Client: The target is a glutaredoxin from Actinomycetes: MGEIVLYGADWCGDCRRAKAWLREHEVPFTEVDVEHDDAARDRAVEIAGGRRNIPVIVLPDGQVLVEPTNVQLAAAVNG

The starting design is this minibinder: NPSMFNFDFEDGDDEEDLEMMRRGFRWVLKNYSPEEYREHLPEAIRQLLRLLRRMRREGSDPKIIRQVIALIREVKNA

Structure prediction before any mutation:
Amino acid sequence: MGEIVLYGADWCGDCRRAKAWLREHEVPFTEVDVEHDDAARDRAVEIAGGRRNIPVIVLPDGQVLVEPTNVQLAAAVNG
Amino acid sequence: NPSMFNFDFEDGDDEEDLEMMRRGFRWVLKNYSPEEYREHLPEAIRQLLRLLRRMRREGSDPKIIRQVIALIREVKNA
Repeated sequence: MGEIVLYGADWCGDCRRAKAWLREHEVPFTEVDVEHDDAARDRAVEIAGGRRNIPVIVLPDGQVLVEPTNVQLAAAVNG
Repeated sequence: NPSMFNFDFEDGDDEEDLEMMRRGFRWVLKNYSPEEYREHLPEAIRQLLRLLRRMRREGSDPKIIRQVIALIREVKNA
């Protein structure tokens, strides 16, 4: 429960960029595949308030980021 | 700019890169709203052109190069 959850797919460039930032800054996260799991995709859409684009990133405090830049991700993680 | 495709082409297998791009395109076309797709289209095209330029520079198989060109057309016309 204390980890960031990232809903994404391995072909997704924004997903790869976000994961690279998290790894570089030693921020642990759990990845959930939405390409091969329709239930996970539906959950990501619901969490994102109806937006369908990925990644959808959920912080431990419940904050939700959709397709964040590295600046937005850093602000959320460090804030 | 949002990106639909995998940007990491370092040491990539050309056929594997193309397959990843096709998987991403098919999923995005099915799952994004038309507005979200259109918003992502310019960067998707830029990434495919970057891949194409790399393949030409490295002397990739012309058959694969033609398949990338075909994918660019599909993405534009979707």

Consultant: All structures and outcomes here are a structural model's predictions, plausible but untested by experiment.

Client: What happens to the binder with Met20Tyr and Asn77Ala?

Consultant: This mutant is predicted to bind worse. In helix 1, Met20 rests against target Asp10 and Trp11; tyrosine keeps both and reaches Arg16. Position 77, in helix 3, holds no lasting contact either way. Binder His40 stops leaning on target Glu67, but neither mutation can be singled out.

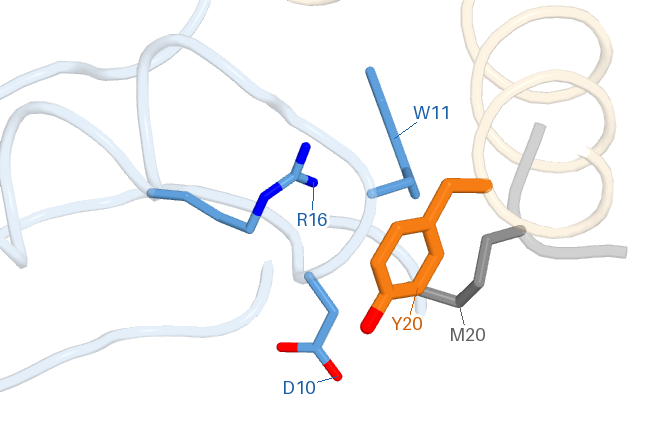
Met20Tyr beside target Asp10, Trp11 and Arg16, with the old side chain gray, the new one orange and target residues blue. Here and below, any dashes link polar atoms that lie close in one sampled model; the discussion ignores those that don't recur across predictions.

Client: What about Asp13Ser?

Consultant: Computed binding is essentially unchanged, so the starting design remains the incumbent. Neither aspartate nor serine at this binder loop position engages the target, which suggests the charge matters little.

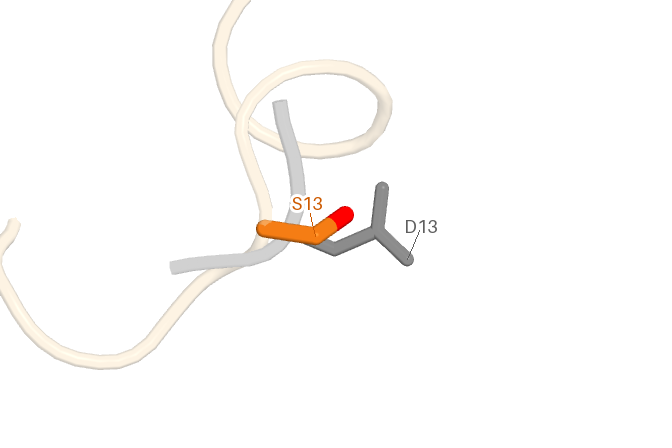
Asp13Ser, with no target residue near enough to draw.

Client: And Asn6Asp with Trp27Tyr?

Consultant: The mutant ranks about level and is not adopted. In helix 1, Trp27 lies against target Trp11, Val34, Glu35, Arg41 and Ile54; the smaller tyrosine keeps all but Ile54. Loop residue 6 goes from grazing target Gly13 to a backbone hydrogen bond with Arg16. The effects may cancel, or both may be small.

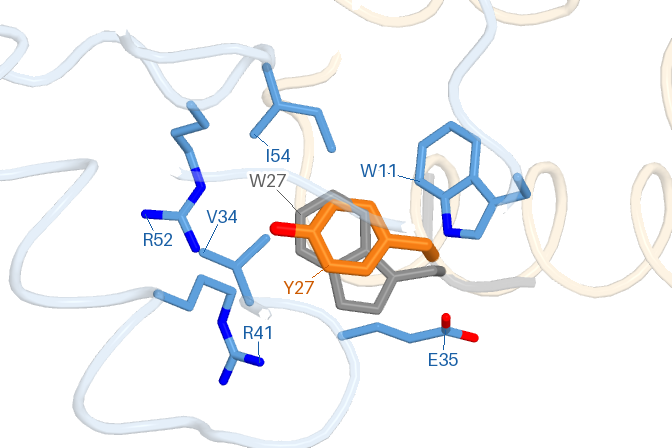
Trp27Tyr among target Trp11, Val34, Glu35, Arg41, Arg52 and Ile54.

Client: How does Pro2Glu with Met20Tyr fare?

Consultant: Computed binding goes down sharply. Position 2, in the N-terminal loop, only brushes target Asp14 and Glu67 before and after, while Tyr20 trades target Asp10 for Arg16. The binder also loses hydrogen bonds from Ser3 to target Asp14 and from Tyr32 to the backbone of target Ile54.

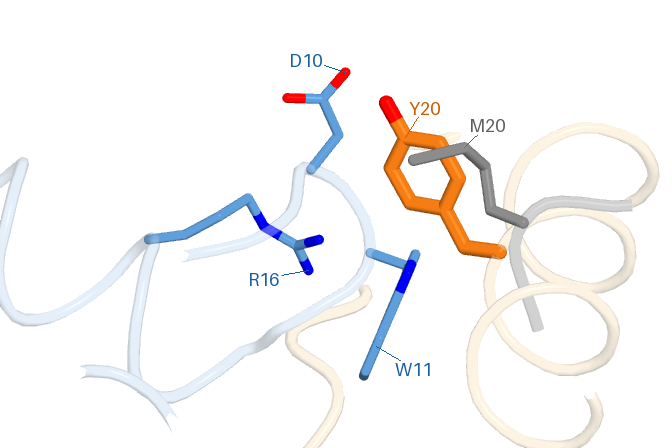
Met20Tyr with target Asp10, Trp11 and Arg16.

Client: And Met20Tyr alone?

Consultant: It ranks lower, so this mutation is unfavorable by itself. Tyr20 adds target Arg16 to methionine's contacts, but binder Val28 leaves target Trp11, and binder Tyr32 and Glu36 lose hydrogen bonds to the target backbone. The rigid ring may seat the helix less well than flexible methionine does.

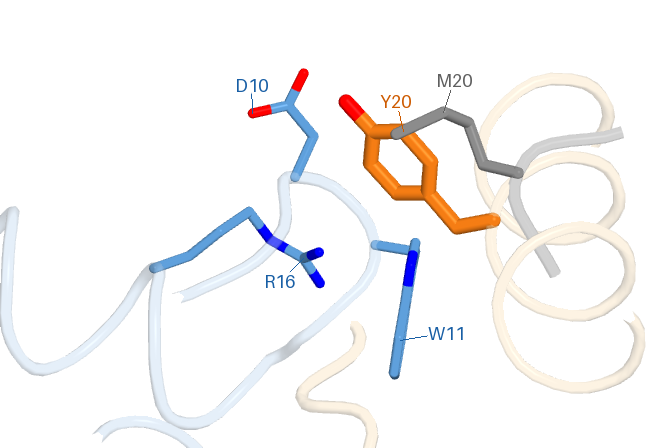
Met20Tyr next to target Asp10, Trp11 and Arg16.

Client: What does His40Gln do?

Consultant: This mutant is predicted to bind worse. His40, in helix 2, lies against target Glu67 and hydrogen-bonds to it, whereas glutamine finds no lasting partner. Histidine's ring probably offers that carboxylate both a well-placed donor and a flat surface.

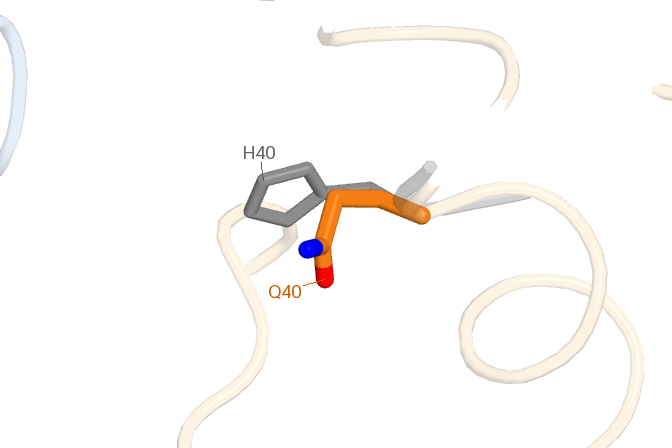
His40Gln, with the old binder overlaid on the new pose and no target residue near enough to draw.

Client: What about Asn6Phe?

Consultant: Computed binding goes up, and this mutant becomes the incumbent. Asn6 grazes target Gly13, and Phe6 only brushes Gly13 and Trp11. However, binder Phe5 now settles against target Trp11, and binder Phe7 against Arg16. The added ring may help arrange the loop over these side chains, both of which offer broad surfaces to aromatic groups.

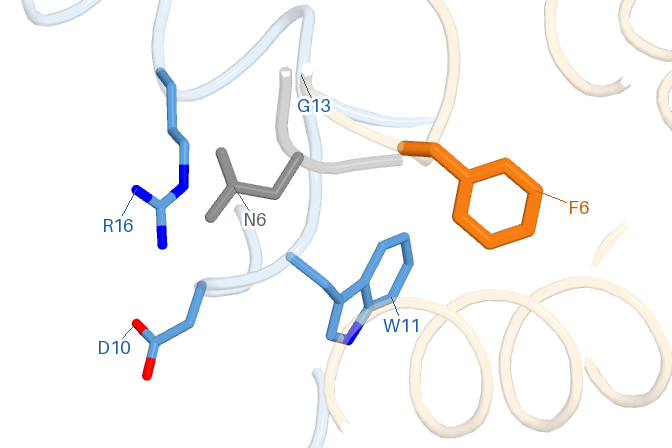
Asn6Phe near target Asp10, Trp11, Gly13 and Arg16.

Client: How about Met4Phe with His40Asn?

Consultant: The pair ranks far lower. Met4, in the N-terminal loop, makes backbone hydrogen bonds with target Gly13 and Asp14, while phenylalanine merely skims Trp11, Cys12 and Gly13. The short Asn40 loses histidine's hold on target Glu67. Either loss could account for the drop.

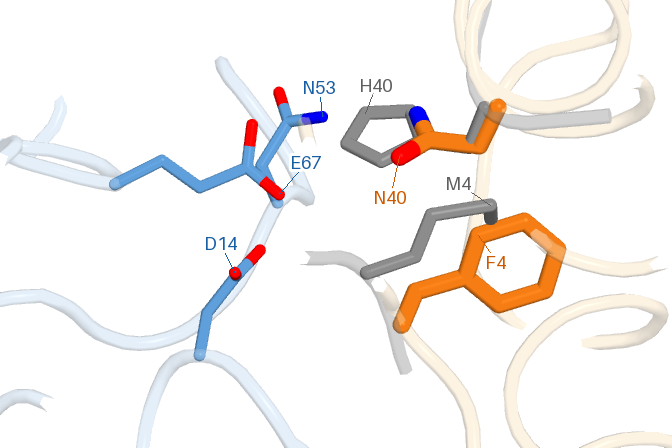
Met4Phe and His40Asn, with target Asp14, Asn53 and Glu67.

Client: And Tyr32Phe?

Consultant: The mutant is predicted to bind much worse. Tyr32, in the loop after helix 1, rests on target Arg52 and Asn53 and hydrogen-bonds to the Ile54 backbone. Phenylalanine keeps only Arg52. Since it lacks just the hydroxyl, that group looks like an important anchor.

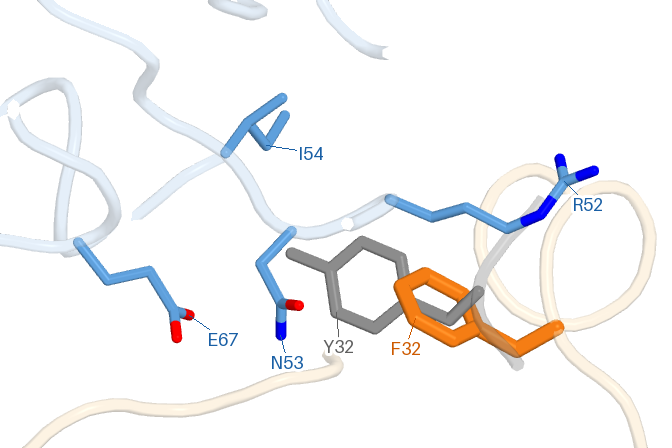
Tyr32Phe with target Arg52, Asn53, Ile54 and Glu67.

Client: What comes of Pro2Glu with Phe7Glu?

Consultant: This mutant ranks higher and takes over as incumbent. Position 2 goes from grazing target Asp14 to hydrogen-bonding with it through the backbone; unlike proline, glutamate has an amide hydrogen to donate. Glu7 gives up phenylalanine's contacts with target Trp11 and Arg16. Meanwhile, binder Asn1 gains hydrogen bonds to target Arg17 and the Glu67 backbone, and binder Ser3 pairs with the backbone of target Gly13. The N-terminus seems better seated, though neither mutation can be credited alone.

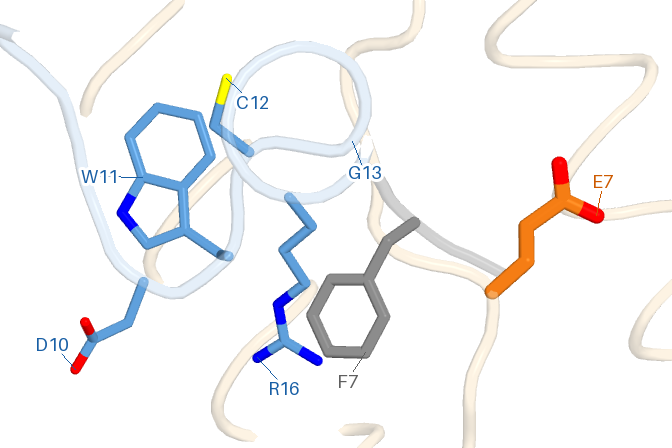
Phe7Glu near target Asp10, Trp11, Cys12, Gly13 and Arg16.

Client: What does His40Gln do in this background?

Consultant: Computed binding goes down steeply. Glutamine keeps the hydrogen bond to target Glu67 this time, but not histidine's close packing, and binder Asn1 and Glu2 lose their hydrogen bonds to the target. A donor alone is apparently not enough at position 40.

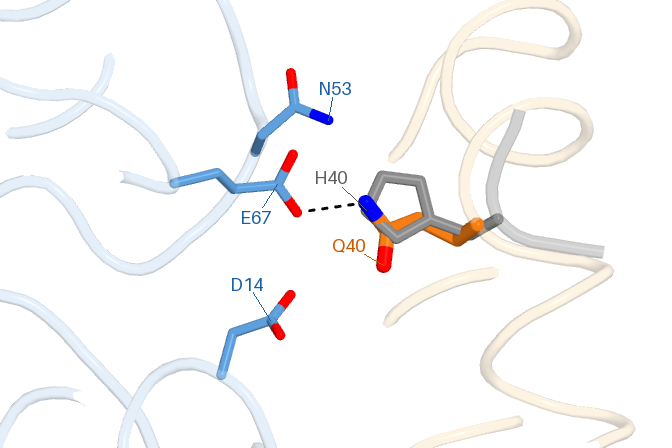
His40Gln with target Asp14, Asn53 and Glu67.

Client: And Met20Tyr together with Tyr32Phe?

Consultant: That mutant ranks far below the incumbent. Tyr20 again adds target Arg16, while Phe32 loses target Asn53 and the bond to the Ile54 backbone. Each mutation was unfavorable alone earlier, so both may contribute.

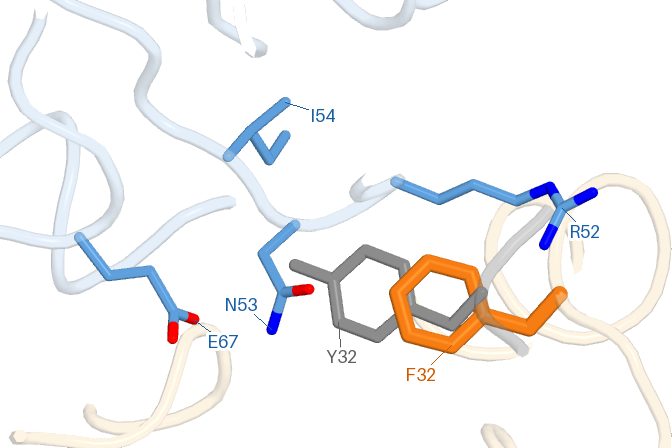
Tyr32Phe beside target Arg52, Asn53, Ile54 and Glu67.

Client: What about Glu2Pro with Phe6Asn?

Consultant: These two reversions are predicted to bind worse. Proline gives up the backbone bond to target Asp14. In the incumbent, Phe6 lies against target Trp11 and Arg16 and pairs with the Trp11 backbone; asparagine keeps only the Arg16 contact. Binder Asn1 also loses its hydrogen bonds, suggesting a looser N-terminal loop.

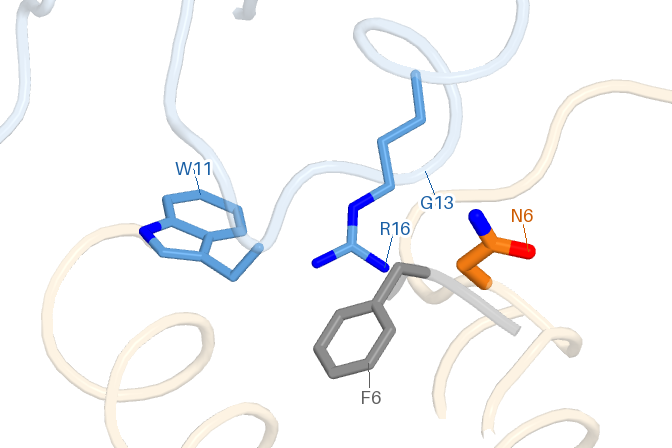
Phe6Asn with target Trp11, Gly13 and Arg16.

Client: How does Glu7Ile with Met20Tyr do?

Consultant: Computed binding goes down. Ile7 only grazes target Gly13, where glutamate had no lasting contact, and Tyr20 touches target Asp10 and Trp11 just as methionine does. Binder Asn1 and Glu2 lose their hydrogen bonds, which the local contacts do not explain.

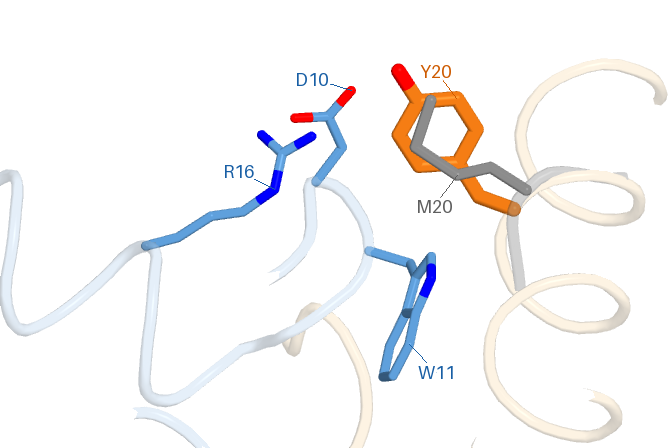
Met20Tyr alongside target Asp10, Trp11 and Arg16.

Client: And Tyr32Phe alone on this incumbent?

Consultant: It ranks much lower. The ring stays against both target Arg52 and Asn53, yet the bond to the Ile54 backbone is gone, as are the hydrogen bonds from binder Asn1 and Glu2. With its packing partners retained, the missing hydroxyl again looks responsible.

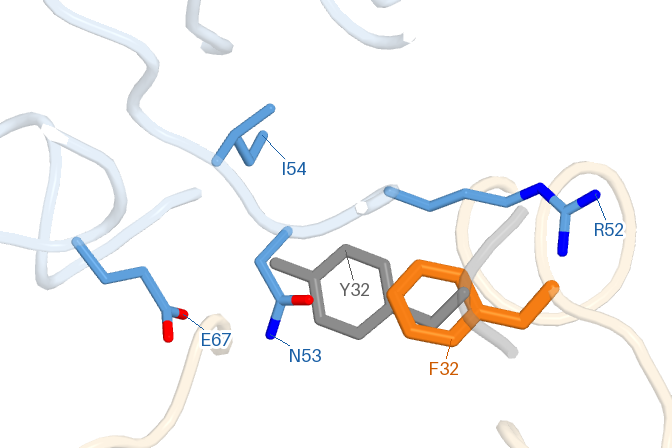
Tyr32Phe among target Arg52, Asn53, Ile54 and Glu67.

Client: What does Phe6Asn do by itself?

Consultant: The mutant is predicted to bind far worse. Asn6 keeps none of phenylalanine's contacts with target Trp11 and Arg16, the binder sits differently on the target, and several N-terminal hydrogen bonds disappear. Phe6 probably helps hold that loop in place. The contacts do not settle why the drop is milder when Glu2Pro accompanies it.

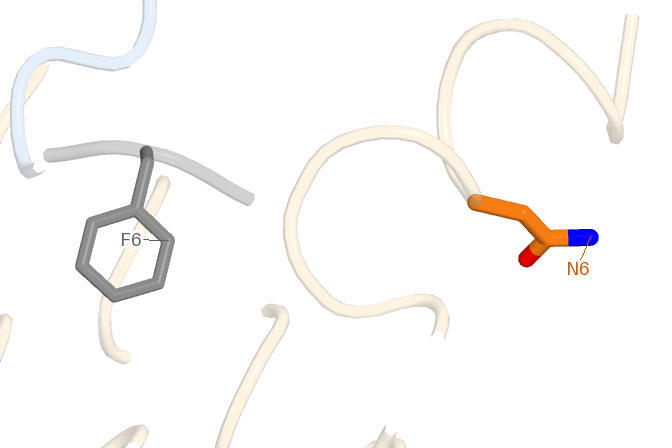
Phe6Asn, with the old binder overlaid on the new pose and no target residue near enough to draw.

Client: Which design comes out best overall?

Consultant: The incumbent carrying Pro2Glu, Asn6Phe and Phe7Glu ranks far higher than the start, and its interface is predicted with confidence. Its sequence is: NESMFFEDFEDGDDEEDLEMMRRGFRWVLKNYSPEEYREHLPEAIRQLLRLLRRMRREGSDPKIIRQVIALIREVKNA

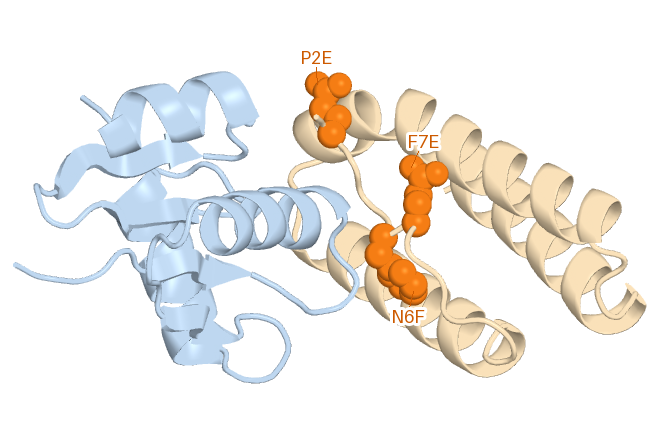
The whole final complex, with the target pale blue, the binder pale orange and side chains that differ from the start as orange spheres.

Client: So what does this target want from a binder?

Consultant: The predictions favor nonpolar side chains gathered around target Trp11, supplied by binder Phe6, Met20, Trp27 and Val28. Position 6 does better with phenylalanine than asparagine, and position 20 with methionine than tyrosine. Position 27 tolerates tyrosine, at least alongside Asn6Asp.

They also favor two rings that combine packing with a hydrogen bond: Tyr32, reaching the backbone of target Ile54, and His40, against target Glu67. Binder residues 1 to 3 add hydrogen bonds to target Gly13, Asp14, Arg17 and Glu67, with Glu2 and Glu7 favored as a pair in the Phe6 background. The modelled interface also includes salt bridges from binder Asp8 to target Arg16 and from binder Arg23 to target Glu35, and hydrogen bonds from binder Asn31 to target Arg41 and from binder Glu36 to the backbone of target Arg52, though no mutant tests these positions.

For predicted binding, avoid removing the hydroxyl at 32, replacing the histidine at 40 with an amide, putting tyrosine at 20 or returning to asparagine at 6.